A serine, set in the Gly-X-Ser-X-Gly motif typical of serine hydrolases, lay alongside a histidine and several aromatic residues at the site addressed by this 68-residue minibinder. The target was a phospholipase/carboxylesterase/thioesterase domain-containing protein from Cyanobacteriota.

Target sequence: MSLRALSAGDSTADHLLILLHGWGANAQDVAGIAPYMQLDKYQMLFPDAPHAHKIANGMGAPNGRMWYALPDIFDFDQPFTHQADLQQSRQLLLDWITALPEKTGIPLGKTILGGFSQGGAMTLDIGMGLPVAGMMILSGYSHGPLVTPINPRPILLVHGRQDPVVPITQAHQNKAELGHLSVDVDYHEFNMGHEINLQVLEMAKNFCEKLCKN

Starting binder: MIKIYMKKVGPNRWEVTIKRNGIKKTKYIEAKDLEEIKKIALVALFMFFGDSAFIGLPEPIEEYFEEE

Predicted complex (target, then binder):
């Protein structure tokens, strides 16, 4: 089984940007940001997570997807103990991403992997072991201790100081761990909540443009 | 459009109503002040609608407060 994805941008571009949506969102939600980035050297791909978002009490966004289920009370300091759906998503993403060079003609060395919220956590989870050009973590967290990446790459971290969903301490923790791994961290925090806004997209655009100049 | 109504109904007691696309959810939440109830209401929004409510473009969140 392979992931379904939406695409945007120039199909003949030399570089690839993959953006992973968060819990209860979908590919269409994050694809809506593409007009605001204006990245002429990138093809953009937005995969749907493999699991349907099941909402307690039968309410919520009708086409919501998730990489894995969250409990009613999510504690970022607790280890992940029920990981069958996480393991499935991890493997599906790895298979899908590693097949992209053959399908697109774009090597992973010209590919940026990014994500928002739960998609940011998936990015940190699988991206360190992939030979990507860079990573973008937007309001994200980690599933556990970070590992040394298999190649040098910069990593963009952007987070809201007042994020009530993913506390800013998760970004501080990731920044510190990446620093101990000697990763080039491009870190930004703003007076905002849990969101992708034009300020966040400006940081993401600048990061992508910097990486395609080389 | 996402609308969040935060009505104080007692000394530390708030009625929080979230409306989105004809869907309505109401909860009673203990919070000492406006700053605390705003944070709890946004967490409730996340638990109900997920990250789809927080991408910010083009669907804004509007907040309404009533202290009586």
């Amino acid at each position: 089984m392979s992931l379904r994805a939406l695409s945007a941008g120039d199909s003949t571009a030399d570089h690839l940007l993959i953006l992973l949506h968060g819990w209860g969102a979908n590919a269409q939600d994050v694809a809506g940001i593409a007009p605001y980035m204006q990245l002429d050297k990138y093809q953009m791909l937005f995969p749907d997570a493999p699991h349907a978002h099941k909402i307690a009490n039968g309410m919520g966004a009708p086409n919501g997807r998730m990489w894995y289920a969250l409990p009613d009370i999510f504690d970022f300091d607790q280890p992940f103990t029920h990981q069958a759906d996480l393991q499935q998503s991890r493997q599906l993403l790895l298979d899908w991403i590693t097949a992209l060079p053959e399908k697109t003609g774009i090597p992973l060395g010209k590919t940026i992997l990014g994500g928002f919220s739960q998609g940011g956590a998936m990015t940190l989870d699988i991206g360190m072991g992939l030979p990507v050009a860079g990573m973008m973590i937007l309001s994200g967290y980690s599933h556990g201790p970070l590992v040394t990446p298999i190649n040098p790459r910069p990593i963009l971290l952007v987070h809201g100081r007042q994020d009530p969903v993913v506390p800013i301490t998760q970004a501080h923790q990731n920044k510190a761990e990446l620093g101990h791994l000697s990763v080039d961290v491009d870190y930004h925090e703003f007076n905002m909540g849990h969101e992708i806004n034009l300020q966040v997209l400006e940081m993401a655009k600048n990061f992508c443009e910097k990486l395609c100049k080389n | 459009m996402i609308k969040i109504y935060m009505k104080k109904v007692g000394p530390n007691r708030w009625e929080v109503t979230i409306k989105r696309n004809g869907i309505k959810k109401t909860k009673y939440i203990e919070a000492k002040d406006l700053e605390e109830i705003k944070k709890i209401a946004l967490v409730a929004l996340f638990m109900f609608f997920g990250d789809s409510a927080f991408i910010g473009l083009p669907e804004p969140i509007e907040e309404y407060f009533e202290e009586e």

All structures and effects on binding were computed, and none was tested by experiment. Each mutant carried one mutation in the binder and was compared with the parent, the best design up to that point.

## Mutant 1: Gly54

Checked in silico, glycine in place of Phe54 looked like a large downgrade. From the binder's second helix, Phe54 had rested against the target's Phe116, Val165 and His194, whereas the mutant could not be placed reliably on the target. Losing the ring and loosening the helix may both have contributed.

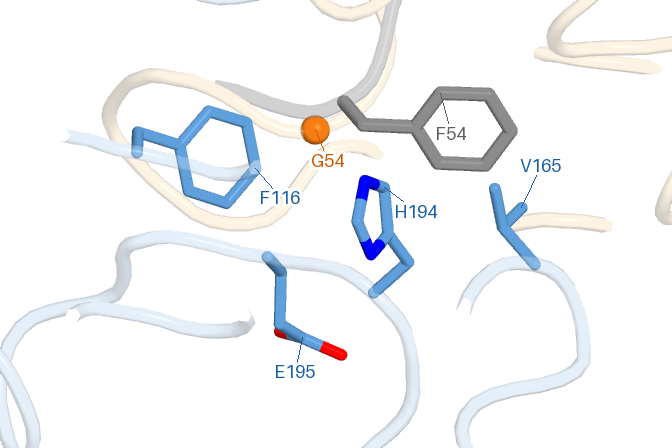
Glycine in place of Phe54, with the old side chain gray, the new residue orange, and target Phe116, Val165, His194 and Glu195 blue. These views use one predicted model apiece and draw its polar contacts as dashes; the text goes by what most predictions agree on, which may be fewer bonds.

## Mutant 2: Lys23

Lysine in place of Ile23 was predicted to render the binder less potent than the parent. Ile23, in the third strand, had made no lasting contact with the target, yet the mutant's binding mode was uncertain. The contacts did not explain this, though the isoleucine may have supported the binder's own fold.

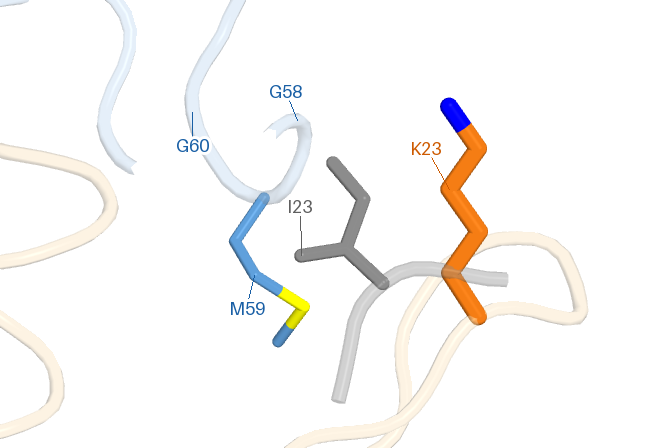
Lysine in place of Ile23, with target Gly58, Met59 and Gly60.

## Mutant 3: Tyr49

The mutant with tyrosine in place of Phe49 kept about the same modeled affinity, and the parent stood. Either ring, at the end of the first helix, only grazed the target's Gly24 and Ala61. The binder's Met47 lost its contact with target Asp72, at no evident cost.

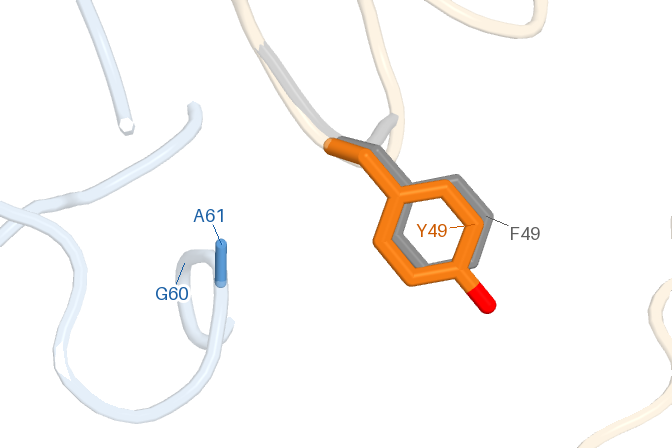
Tyrosine in place of Phe49, with target Gly60 and Ala61.

## Mutant 4: Tyr42

Tyrosine in place of Leu42 was predicted to enhance affinity, and this mutant became the parent. In the first helix, Leu42 had packed against the target's Pro164, while the tyrosine only brushed Pro164 and Val165. Aromatic rings often pair well with proline, but such light contact did not clearly account for the gain.

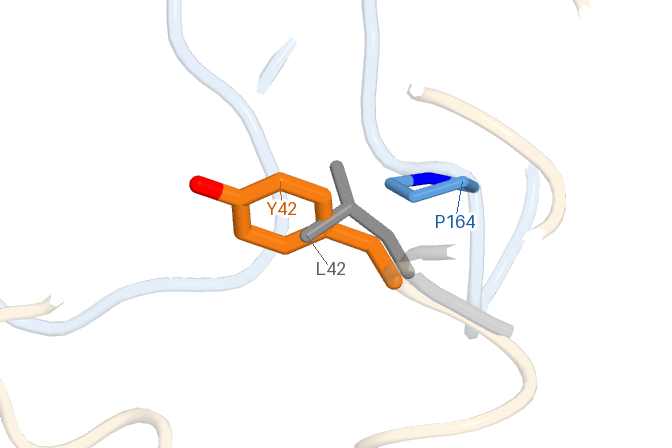
Tyrosine in place of Leu42, with target Pro164.

## Mutant 5: Leu51

Leucine in place of Asp51 was computed to be highly unfavorable for binding. Asp51, in the second helix, had lain against the target's Gly22 and Phe116 and hydrogen-bonded to Ser117 and His194. Both its side chain and its backbone had also bonded to the backbone of target Trp23. Leucine gave no dependable complex, probably because a hydrocarbon side chain could not satisfy these polar partners.

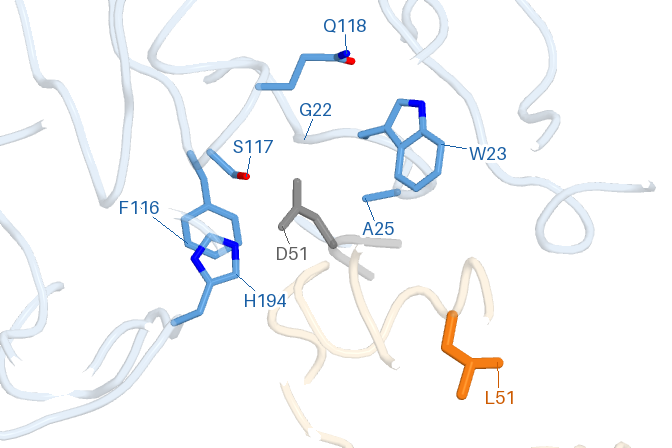
Leucine in place of Asp51, overlaid on the parent's pose, with target Trp23, Ser117 and His194 among its neighbors.

## Mutant 6: Pro43

There was reason to expect that proline in place of Val43 made binding much weaker. Val43 had leaned on the target's Pro164, and the mutant had no well-defined position on the target. Lacking a backbone amide hydrogen, proline likely disrupted the first helix.

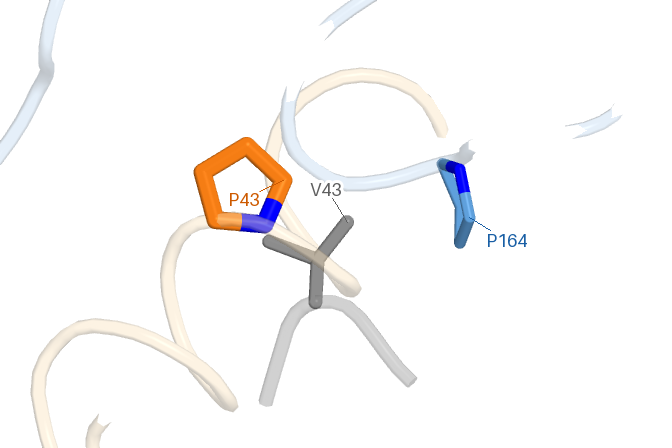
Proline in place of Val43, with target Pro164.

## Mutant 7: Ser51

Serine in place of Asp51 looked, in silico, like a severe downgrade. No convincing bound arrangement remained. Although polar, serine was shorter and uncharged, and presumably could not bridge the target's Trp23 backbone, Ser117 and His194 as aspartate had.

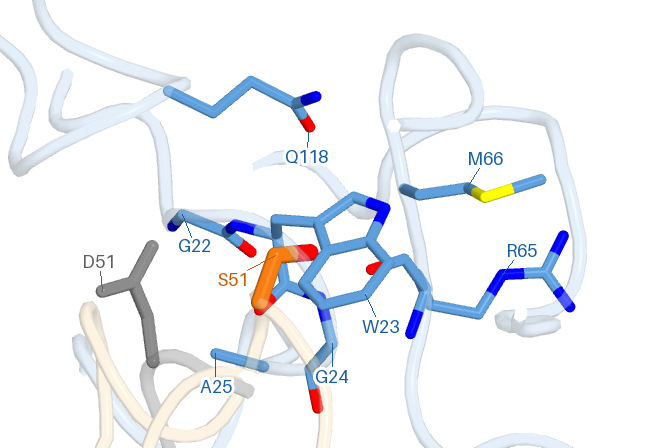
Serine in place of Asp51, overlaid on the parent's pose, with target residues including Gly22, Trp23 and Gln118.

## Mutant 8: Tyr48

Tyrosine in place of Phe48 was predicted to leave the binder about as potent as the parent, and was not carried forward. Phe48, in the first helix, had skimmed the target's Ala61, while tyrosine found no consistent partner. The binder's Tyr42 settled against target Pro164 and its Leu57 against target Asn197, without a clear net benefit.

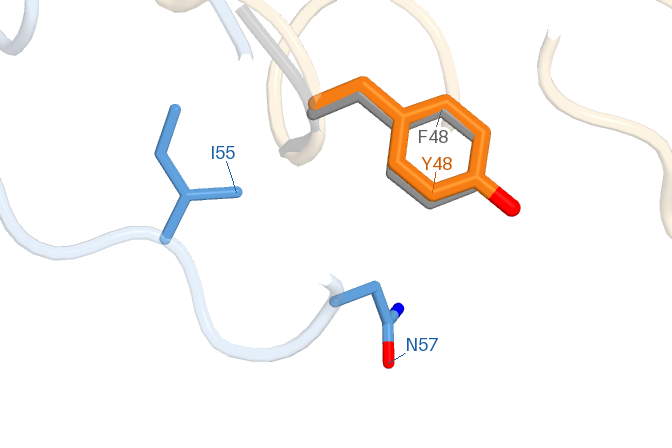
Tyrosine in place of Phe48, with target Ile55 and Asn57.

## Mutant 9: Val54

The mutant with valine in place of Phe54 lost much of its predicted affinity. In this parent, Phe54 had packed against the target's Phe116 and His194 and shared a backbone hydrogen bond with Ile196. With valine the placement became unreliable, perhaps because a short, β-branched side chain suited neither the helix nor the space left by a flat ring.

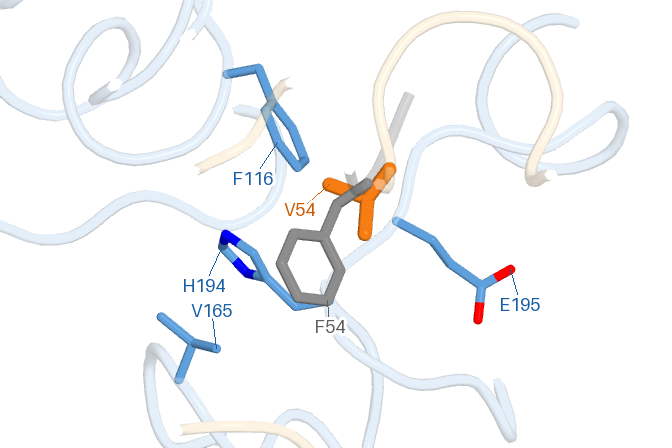
Valine in place of Phe54, with target Phe116, Val165, His194 and Glu195.

## Mutant 10: Asn51

Asparagine in place of Asp51 was predicted to reduce affinity sharply. Despite nearly matching aspartate in shape, it yielded no trustworthy complex. This suggested that the network with the target's Trp23 backbone, Ser117 and His194 depended on a charged carboxylate, with both oxygens able to accept hydrogen bonds.

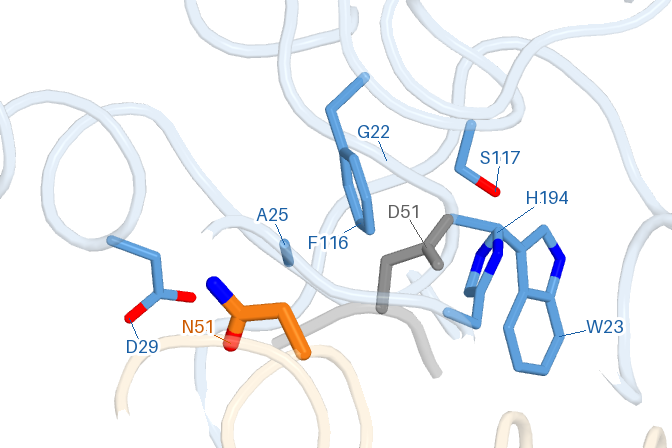
Asparagine in place of Asp51, with target residues including Trp23, Phe116, Ser117 and His194.

## Mutant 11: Pro50

Proline in place of Gly50 was strongly unfavorable for modeled binding. Gly50, in the loop between the first two helices, had only lightly touched the target's Trp23 and Gly24, and the mutant could not be seated with any certainty. A rigid proline may have distorted the turn that presented the binder's Asp51.

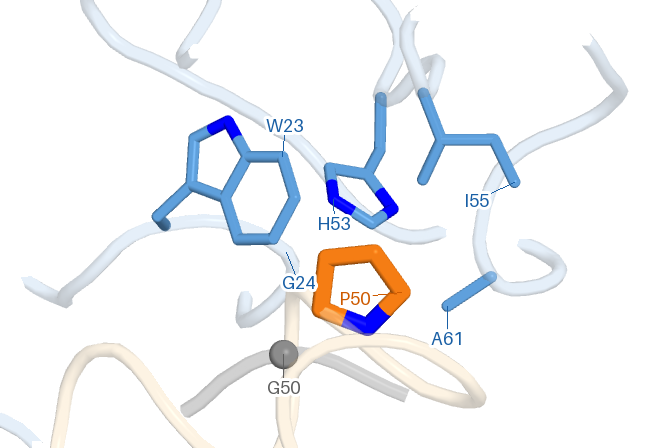
Proline in place of Gly50, overlaid on the parent's pose, with target residues including Trp23, Gly24 and Ala61.

## Mutant 12: Ile52

There was reason to expect far weaker binding with isoleucine in place of Ser52. The serine, in the second helix, had sat against the target's Ala25, while the mutant's bound position was unresolved. A bulky, branched side chain was plausibly too large for so close an approach.

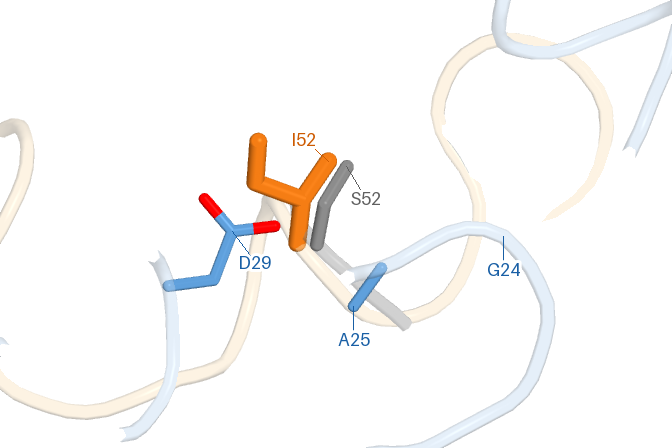
Isoleucine in place of Ser52, with target Gly24, Ala25 and Asp29.

## Mutant 13: Ala54

Checked in silico, alanine in place of Phe54 looked like a downgrade. Alanine kept the contacts with the target's Phe116 and His194 and the backbone bond to Ile196, although the binder's Met47 came away from target Asp72. It probably preserved the helix better than glycine or valine had, which would explain the milder loss, but buried less surface than the ring.

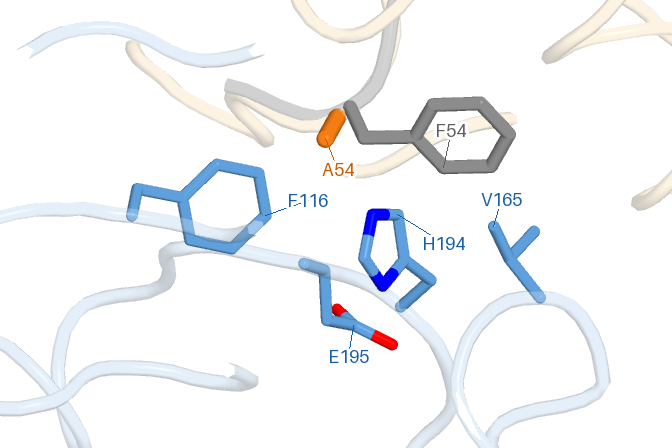
Alanine in place of Phe54, with target Phe116, Val165, His194 and Glu195.

## Mutant 14: Tyr51

Tyrosine in place of Asp51 was expected to render the binder far less potent than the parent. Where aspartate had bonded to the target's Trp23, Ser117 and His194, no credible interface emerged. Tyrosine lacked the carboxylate and was probably also too big for this polar pocket.

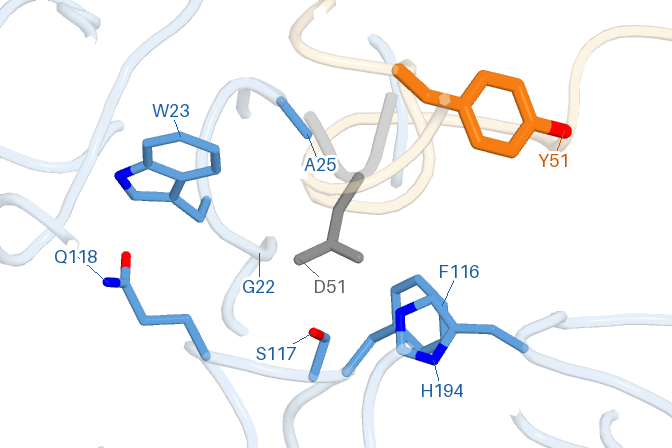
Tyrosine in place of Asp51, overlaid on the parent's pose, with target residues including Trp23, Ser117 and His194.

## Mutant 15: Leu54

The mutant with leucine in place of Phe54 suffered a large loss of computed affinity. The ring's fit against the target's Phe116 and His194 gave way to an uncertain binding mode. Leucine, hydrophobic and comfortable in helices, fared worse than alanine, suggesting that its branched shape fitted badly where a flat ring had lain.

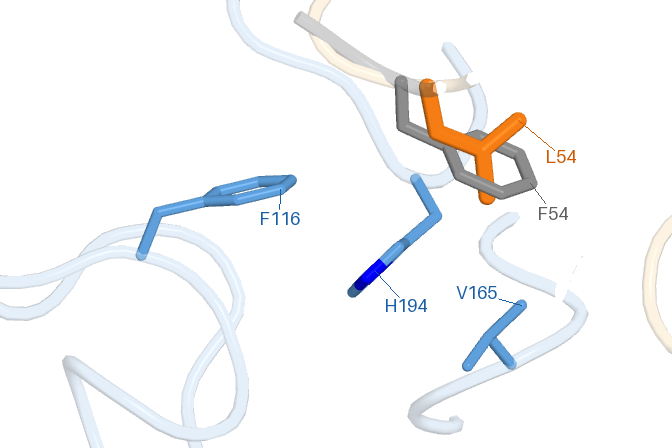
Leucine in place of Phe54, with target Phe116, Val165 and His194.

## Mutant 16: Lys40

Lysine in place of Ile40 was predicted to enhance affinity, and it joined Tyr42 in the new parent. Neither residue at this first-helix position made steady contact with the target, so the contacts left the gain unexplained. An effect on the binder's fold or on longer-range electrostatics was possible.

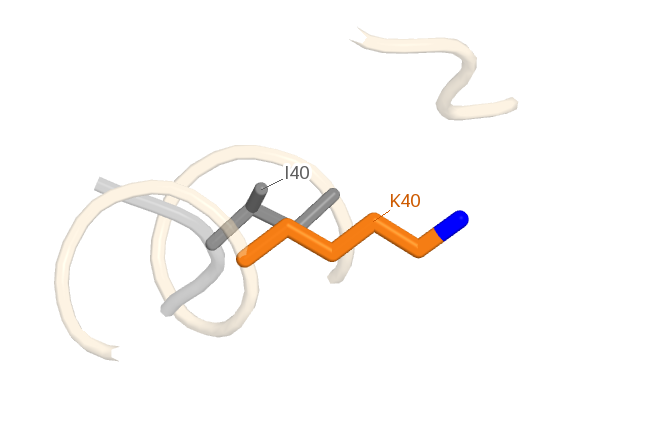
Lysine in place of Ile40, with no target residue near enough to draw.

## Mutant 17: Gln58

Glutamine in place of Pro58 was favorable for predicted binding and was carried into the parent. Proline, in the loop after the second helix, had no regular partner on the target, whereas glutamine hydrogen-bonded to the target's Tyr36. That bond likely helped, and a freer loop backbone may have too.

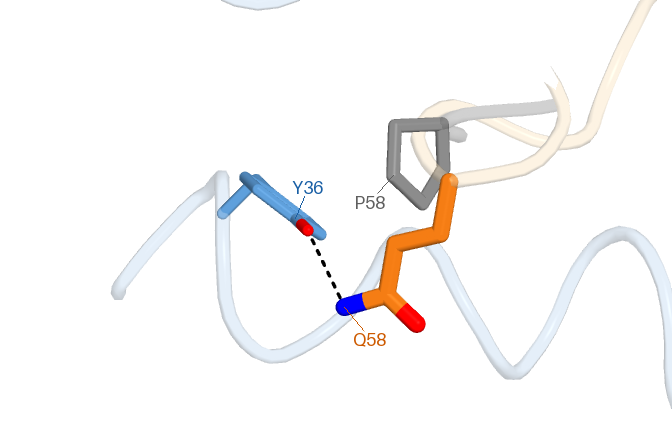
Glutamine in place of Pro58, with target Tyr36.

## Mutant 18: Lys13

There was reason to expect that lysine in place of Arg13 made binding neither appreciably stronger nor weaker, and the parent was retained. This second-strand position kept its positive charge and had no persistent target contact in either form.

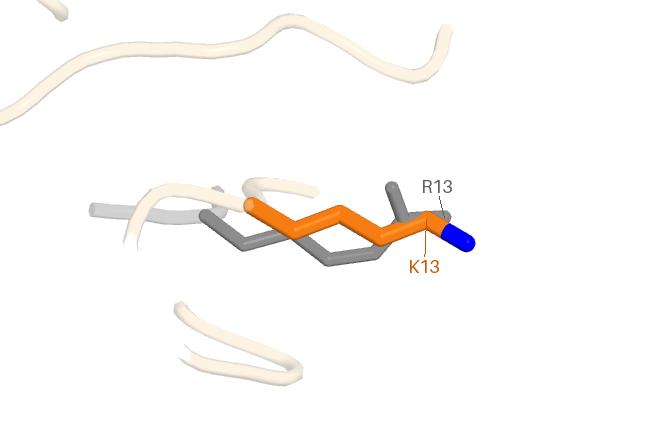
Lysine in place of Arg13, with no target residue near enough to draw.

## The best design and what the predictions favored

The best design was mutant 17, which combined Tyr42, Lys40 and Gln58. It ranked far above the starting binder, and its interface was predicted with confidence.

Final binder: MIKIYMKKVGPNRWEVTIKRNGIKKTKYIEAKDLEEIKKKAYVALFMFFGDSAFIGLQEPIEEYFEEE

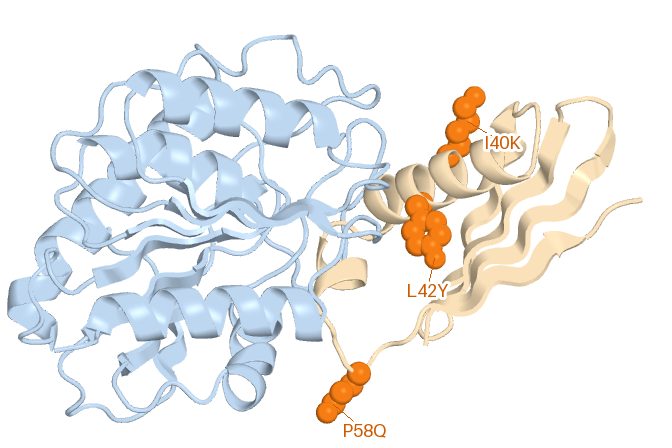
The whole final complex, with the target pale blue, the binder pale orange, and the mutated Tyr42, Lys40 and Gln58 side chains as orange spheres.

Above all, the predictions favored aspartate at binder position 51, bonded to the target's Trp23 backbone, Ser117 and His194, and phenylalanine at 54, against target Phe116 and His194. Every replacement tried at either position fared worse. The small Gly50 and Ser52 were also preferred to the single alternative tried for each.

Largely hydrophobic contacts surrounded this center. The binder's Lys39, Tyr42 and Val43 gathered around target Pro164. Its Phe46 and Met47 both lay against target Trp23 and Phe74, its Ile55 met target Asp29, Val30 and Phe116, and its Leu57 met target Tyr36, Asn197, Leu198 and Leu201. Of these positions only 42 and 43 were mutated, so the others' roles rested on modeled contacts alone.

Overall, the predictions favored keeping that center intact, with tyrosine at 42, lysine at 40 and a glutamine at 58 able to reach target Tyr36. They argued against proline at 43 or 50, lysine at 23, branched bulk at 52, a small or aliphatic residue at 54, and giving up the carboxylate at 51.